Interviewer: The target is a putative excisionase from Gammaproteobacteria: MTTAEKLDFRITPAEWFRGNLLAPIFGISSEAARKYRERGVWLDGKHYRKDPMGKYVFNRQAISNWMQERAT

The starting antibody Fv, numbered sequentially along each chain, is: VH: EVQLLESGGGLVQPGGSLRLSCAASGFTVSDSEMSWVRQAPGKGLEWVSSISEDEDFTYYADSVKGRFTISRDNSKNTLYLQMNSLRAEDTAVYYCARAEHDDDDDMDGMDVWGQGTTVTVSS VL: QAVLTQPASLSASPGASASLTCTLRSGINVGNREIYWYQQKPGSPPQYLLRYKSDSNKQQGSGVPSRFSGSKDASANAGILLISGLQSEDEADYYCMIHHVDSGVFGGGTKLTVL

The two are predicted to dock like this:
């Protein structure tokens, strides 16, 4: 593995990521995310879960799919 | 010490209007989710309206949508409920209440309540 | 169908335990909701007792004795408030509450009598 290979990777969000990345990636504030969890808009185990430290993590693909749903 | 004090209740005819106030002390209203909860005589609790910490979200019970408006004035540290087109079924004691989120971003319950202000809608 | 259903009344003896249920409407999974519990005594505003989602995601209200605890019965789709070591001062109305869609929803309340 060359030095160029190590330096030429792109940073992408992990499959499950911390809530501080919701705003830069999806434009979703922490307050909005809390409401979506509380009100059942997002589902535990699908869109979010607690990690072993008790902190919320969010599923990148599930949030992306939800963002693409037709408004009704 | 954290306190809430409601005012502005009274007797009003159907179709009338009232504005309720909830003065907060010991905390900043914009840092908390604030709610109005009412209780008709001899009845249970009914949630009426909430406003989120950063004012981006307001919520209303179906029974009051289009007639009631929740707001706050951060310079006065005061929550309001503007009630229009009042009906007999709006007769209740109206409480304001505060809820905060914990360190894990979970919303705790309404841990501070006022003593309530009474609204009577009668012809 | 009401979003939350509570029995209207319950009686229990001093020193015993009371198990107060809050059943969610079909279509709302109790596993996905924070269940909030409030106590109200005559002539007073409600007081927050606790919230419960799971044993690892719960919170006791300030000054609320540990004999009050929350749980869930997934098969009944219900939240549960357990009050152990009942005291006469526990005689009160008890309300459950959830956030649902764009609203907050209280149950109808249970009057607990301590005889």
């Amino acid at each position: 593995m060359t030095t160029a290979e190590k330096l030429d990777f792109r940073i992408t969000p992990a499959e499950w990521f911390r809530g501080n990345l919701l705003a830069p990636i999806f434009g979703i504030s922490s307050e909005a995310a809390r409401k979506y969890r509380e009100r059942g808009v997002w589902l535990d185990g699908k869109h979010y879960r607690k990690d072993p430290m008790g902190k919320y993590v969010f599923n990148r693909q599930a949030i992306s799919n939800w963002m693409q749903e037709r408004a009704t | 010490e954290v306190q809430l004090l409601e005012s502005g209740g009274g007797l009003v005819q159907p179709g009338g209007s009232l504005r309720l106030s909830c003065a907060a002390s010991g905390f900043t209203v914009s840092d908390s989710e604030m709610s109005w909860v009412r209780q008709a005589p001899g009845k249970g609790l009914e949630w009426v309206s909430s406003i989120s910490e950063d004012e981006d979200f307001t919520y209303y019970a179906d029974s009051v949508k289009g007639r009631f408006t929740i707001s706050r004035d951060n310079s006065k540290n005061t929550l309001y409920l503007q009630m229009n087109s009042l009906r007999a079924e709006d007769t209740a004691v109206y409480y304001c209440a505060r809820a905060e989120h914990d360190d894990d971003d979970d919303m705790d319950g309404m841990d501070v309540w006022g003593q309530g202000t009474t609204v009577t809608v009668s012809s | 169908q009401a979003v939350l259903t509570q029995p209207a009344s319950l009686s229990a003896s001093p020193g015993a335990s009371a198990s107060l249920t809050c059943t969610l409407r079909s279509g709302i999974n109790v596993g996905n909701r924070e269940i909030y519990w409030y106590q109200q005594k005559p002539g007073s505003p409600p007081q927050y007792l606790l919230r419960y989602k799971s044993d690892s995601n719960k919170q006791q209200g300030s000054g609320v004795p540990s004999r009050f605890s929350g749980s869930k019965d997934a098969s009944a789709n219900a939240g549960i408030l357990l009050i152990s070591g009942l005291q006469s001062e526990d005689e009160a109305d008890y309300y459950c509450m959830i956030h649902h869609v764009d609203s907050g929803v209280f149950g109808g309340g249970t009057k607990l009598t301590v005889l």

Designer: All the structures and binding outcomes we discuss are computed predictions, not measurements.

Interviewer: Heavy-chain D104 forms a salt bridge with target K55. Does D104Q make the association less stable?

Designer: No, predicted stability is about the same, so the starting design remains the current lead. Glutamine only grazes target K50, G54, K55 and Y56, which suggests that the bridge contributes little.

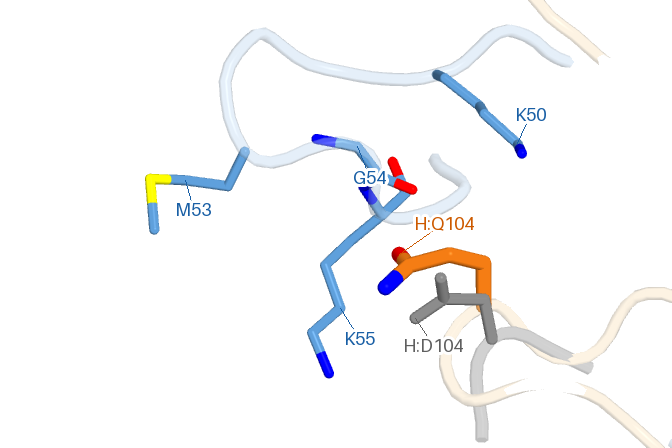
Heavy-chain D104Q with target K50, M53, G54 and K55, showing the old side chain in gray, the new one in orange and target residues in blue. Throughout, dashed lines are the polar contacts of just the one model drawn; the text follows the consensus of the predictions, so the two can differ.

Interviewer: Light-chain H99 rests against target E38 and R39. What is the net effect of H99E?

Designer: Essentially none is predicted, and histidine stays. Glutamate bridges to target K35 but lies against the negative E38, while light-chain K53 loses its bridge to target D44. Gains and costs may cancel.

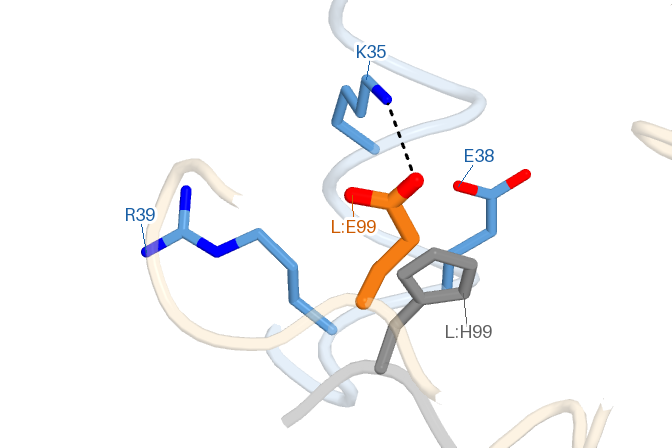
Light-chain H99E with target K35, E38 and R39.

Interviewer: Heavy-chain Y59 lies against target R39. How would Y59R change engagement?

Designer: It greatly weakens predicted engagement. No reliable bound arrangement emerges, so contacts cannot explain the loss, though repulsion between the two arginines is plausible.

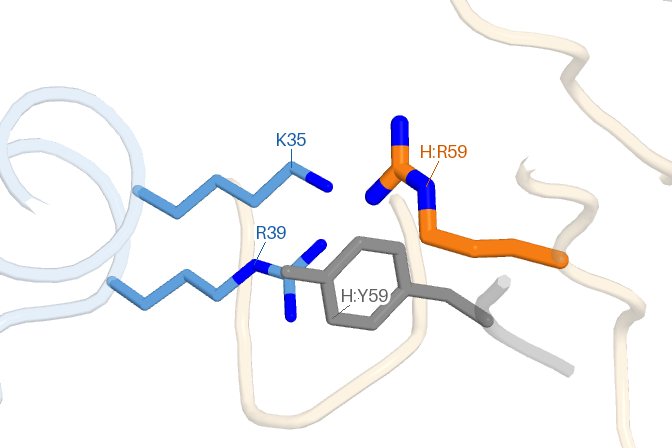
Heavy-chain Y59R with target K35 and R39.

Interviewer: Heavy-chain H101 leans on target R34. Does H101V destabilize the complex?

Designer: No, the modelled association becomes more stable, and this variant becomes the current lead. Valine touches the same arginine, so the contacts leave the gain unexplained. A compact, nonpolar side chain may fit better along its hydrocarbon stem.

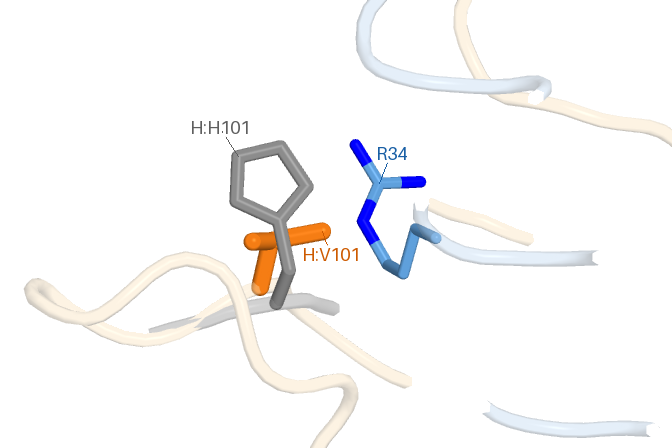
Heavy-chain H101V with target R34.

Interviewer: Heavy-chain D54 sits near target E31, another negative charge. What does D54E do to binding overall?

Designer: It gives a predicted net gain and is carried forward. Glutamate remains near E31, but now nestles against it, makes a backbone hydrogen bond with it and forms a salt bridge with target R34. Neighboring heavy-chain E53 also gains contacts, including a bridge to target K35. The extra methylene probably gives the acid the reach it needs.

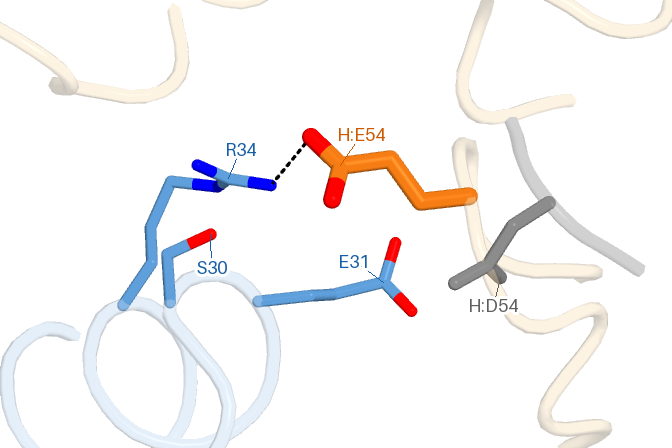
Heavy-chain D54E with target S30, E31 and R34.

Interviewer: Light-chain E34 has no lasting contact with the target. How would E34S affect engagement?

Designer: It strengthens computed engagement, joining both heavy-chain swaps in the current lead. Serine makes no consistent contact either, although heavy-chain M107 now meets target E38. The effect may be indirect, and its cause is unclear.

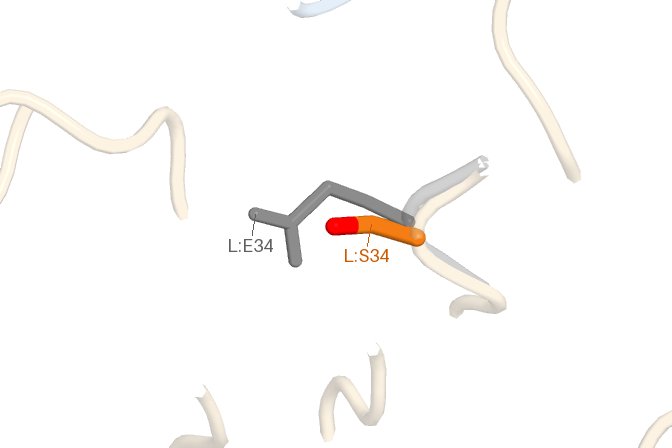
Light-chain E34S, with no target residue near enough to draw.

Interviewer: In this lead, light-chain H99 hydrogen-bonds to target E38 and touches both E38 and R39. Does H99I make the association less stable?

Designer: Yes, far less stable in the prediction. Isoleucine still touches E38 but loses the hydrogen bond and the R39 contact, and two heavy-chain salt bridges disappear. Since glutamate is tolerated in the starting design, this position seems to prefer a polar side chain.

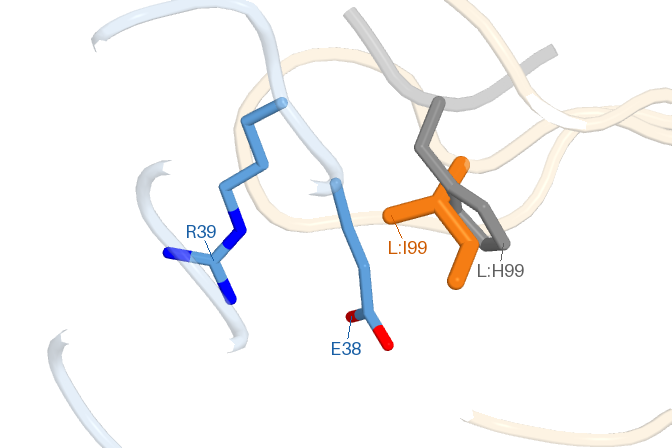
Light-chain H99I with target E38 and R39.

Interviewer: Heavy-chain D105 forms salt bridges with target R34 and R37, plus a backbone hydrogen bond with R37. What is the net effect of D105Y?

Designer: A large loss in predicted binding. Of those contacts, only the backbone bond survives. A neutral ring probably cannot replace a carboxylate that pairs with two arginines.

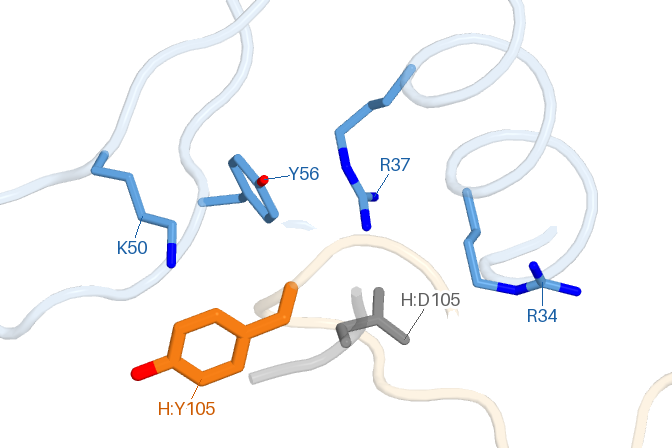
Heavy-chain D105Y with target R34, R37, K50 and Y56.

Interviewer: Light-chain K53 bridges to target D44 and hydrogen-bonds to target Y48. How would K53Q change engagement?

Designer: It sharply weakens modelled engagement. Glutamine keeps the Y48 bond but loses the salt bridge, suggesting that the positive charge matters beyond hydrogen bonding alone.

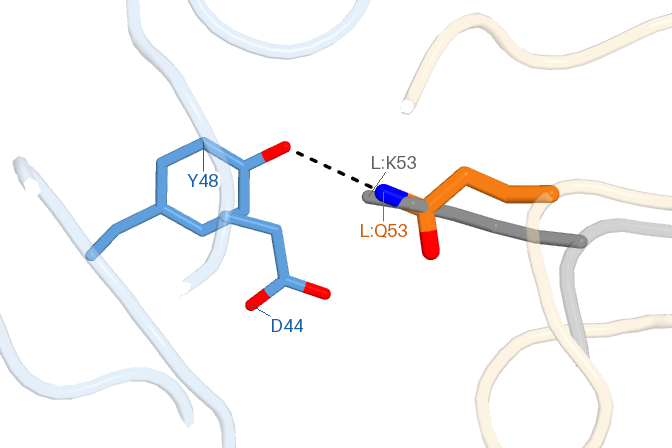
Light-chain K53Q with target D44 and Y48.

Interviewer: Back at heavy-chain D105, the partner of target R34 and R37, does D105S destabilize the association?

Designer: Yes, predicted stability falls steeply. Serine retains the backbone bond with R37 and loses both bridges. With small and bulky replacements faring alike, the missing charge is a likelier cause than size.

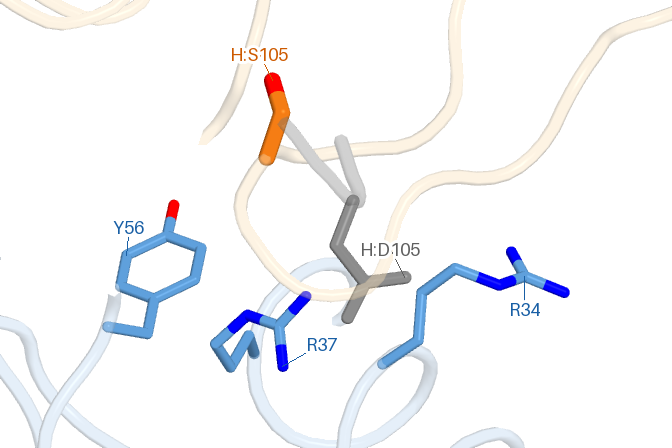
Heavy-chain D105S with target R34, R37 and Y56.

Interviewer: Heavy-chain Y59 sets its ring against target R39. What is the overall result of Y59W?

Designer: A net loss in computed binding, although tryptophan touches target K35 as well as R39. The loss is milder than with arginine, so the site may favor an aromatic ring, with tyrosine the better fit.

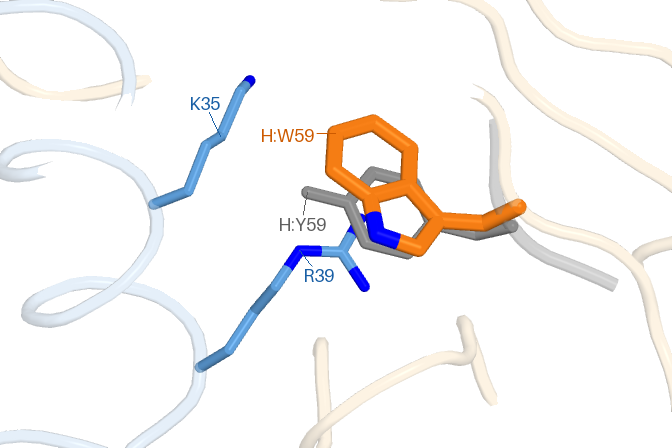
Heavy-chain Y59W with target K35 and R39.

Interviewer: Heavy-chain E53 bridges to target R34 and K35 and makes a backbone hydrogen bond with target E31. How would E53W alter engagement?

Designer: Engagement is expected to be much weaker. Tryptophan merely rests on E31, and heavy-chain E54 also loses its bridge to R34. The added surface apparently cannot repay the lost charge pairs.

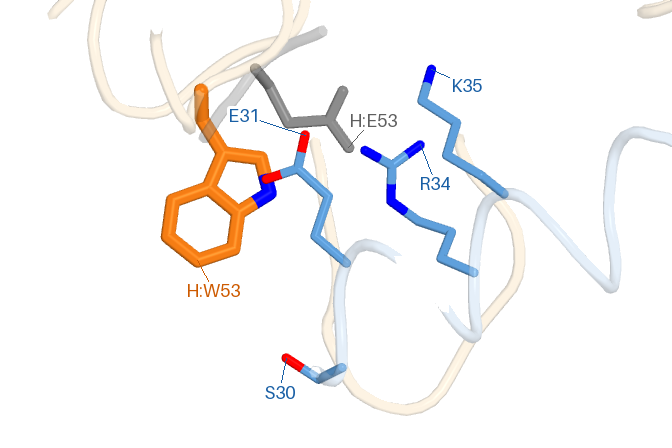
Heavy-chain E53W with target S30, E31, R34 and K35.

Interviewer: Heavy-chain M107 touches target E38. Does M107Y make the complex less stable?

Designer: Yes, the predicted association becomes less stable. Tyrosine contacts target R34, K35 and E38 and hydrogen-bonds to K35, but heavy-chain E53 loses its K35 bridge and its backbone bond with target E31. The rigid ring may gain its contacts at the expense of better ones.

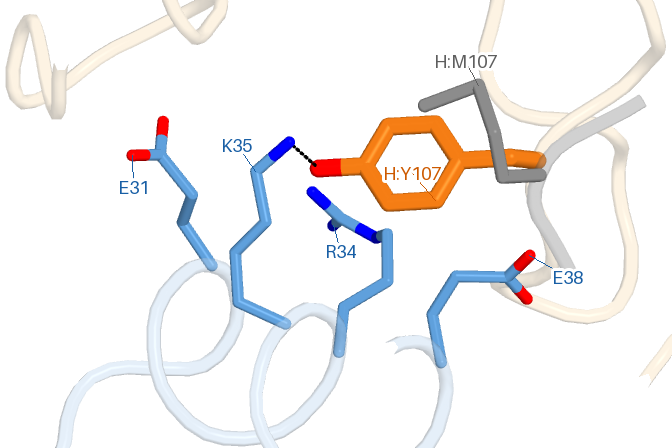
Heavy-chain M107Y with target E31, R34, K35 and E38.

Interviewer: Light-chain D102 just brushes target R39. What is the net effect of D102N?

Designer: No net effect is predicted, so the current lead stands. Asparagine makes the same glancing contact, suggesting that a charge adds little when it is not closely paired.

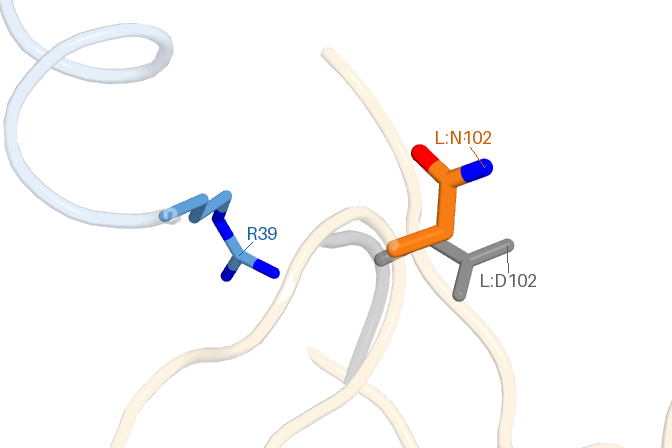
Light-chain D102N with target R39.

Interviewer: Heavy-chain E55 hydrogen-bonds to target S29 and has a backbone bond with target E31. How would E55D change engagement?

Designer: It weakens predicted engagement. Aspartate holds no persistent target contact, and heavy-chain E54 loses its bridge to target R34. The charge is unchanged, so shorter reach is the likely cause.

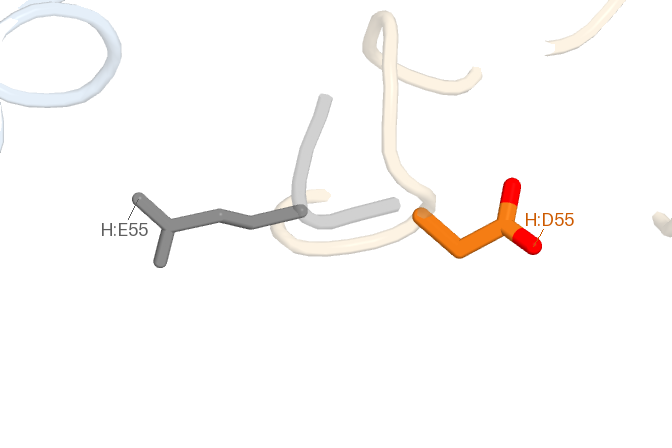
Heavy-chain E55D, with the old binder laid onto the new pose and no target residue near enough to draw.

Interviewer: Heavy-chain Y59 still lies against target R39 in the current lead. Does Y59R make the association less stable in this background?

Designer: Yes, the modelled association is far less stable. Again the binder cannot be placed with confidence, so charge repulsion and lost ring packing remain conjectures.

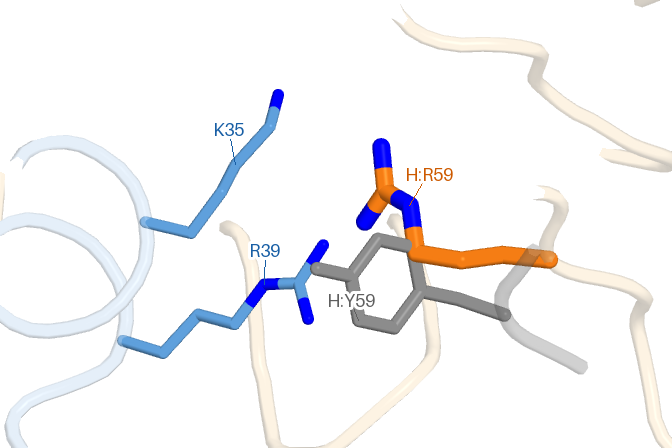
Heavy-chain Y59R with target K35 and R39.

Interviewer: Which variant ranks highest overall?

Designer: The one carrying heavy-chain H101V/D54E and light-chain E34S. It is predicted to bind far better than the start, with a confidently modelled interface: VH: EVQLLESGGGLVQPGGSLRLSCAASGFTVSDSEMSWVRQAPGKGLEWVSSISEEEDFTYYADSVKGRFTISRDNSKNTLYLQMNSLRAEDTAVYYCARAEVDDDDDMDGMDVWGQGTTVTVSS VL: QAVLTQPASLSASPGASASLTCTLRSGINVGNRSIYWYQQKPGSPPQYLLRYKSDSNKQQGSGVPSRFSGSKDASANAGILLISGLQSEDEADYYCMIHHVDSGVFGGGTKLTVL

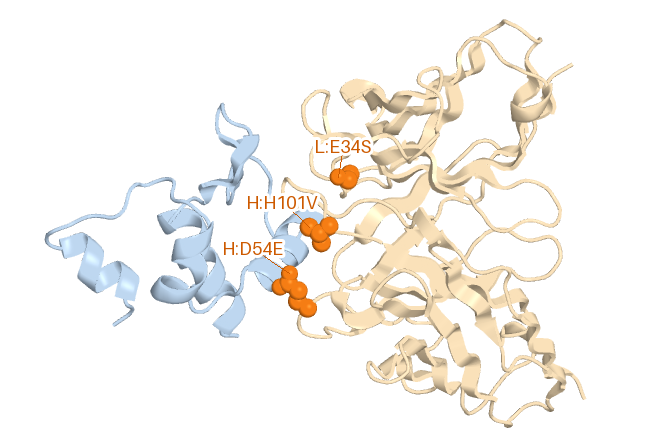
The whole final complex, with the target pale blue, the binder pale orange and side chains that differ from the start as orange spheres.

Interviewer: So what does this target want from a binder?

Designer: The predictions favor acids that reach the basic residues of its helix: heavy-chain D105 for target R34 and R37, heavy-chain E53 for R34 and K35, and heavy-chain E54 for R34. Length seems to matter too, since glutamate outranks aspartate at heavy-chain 54 and 55. Target D44 calls for a positive partner, supplied by light-chain K53.

Around these pairs, the predictions favor heavy-chain Y59 against target R39, heavy-chain V101 against target R34, and heavy-chain M107 and a polar light-chain 99 beside target E38. Serine is preferred to glutamate at light-chain 34, for unclear reasons. They argue against neutralizing heavy-chain E53, heavy-chain D105 or light-chain K53, placing arginine opposite target R39, or enlarging heavy-chain 59 or 107 merely to add contacts.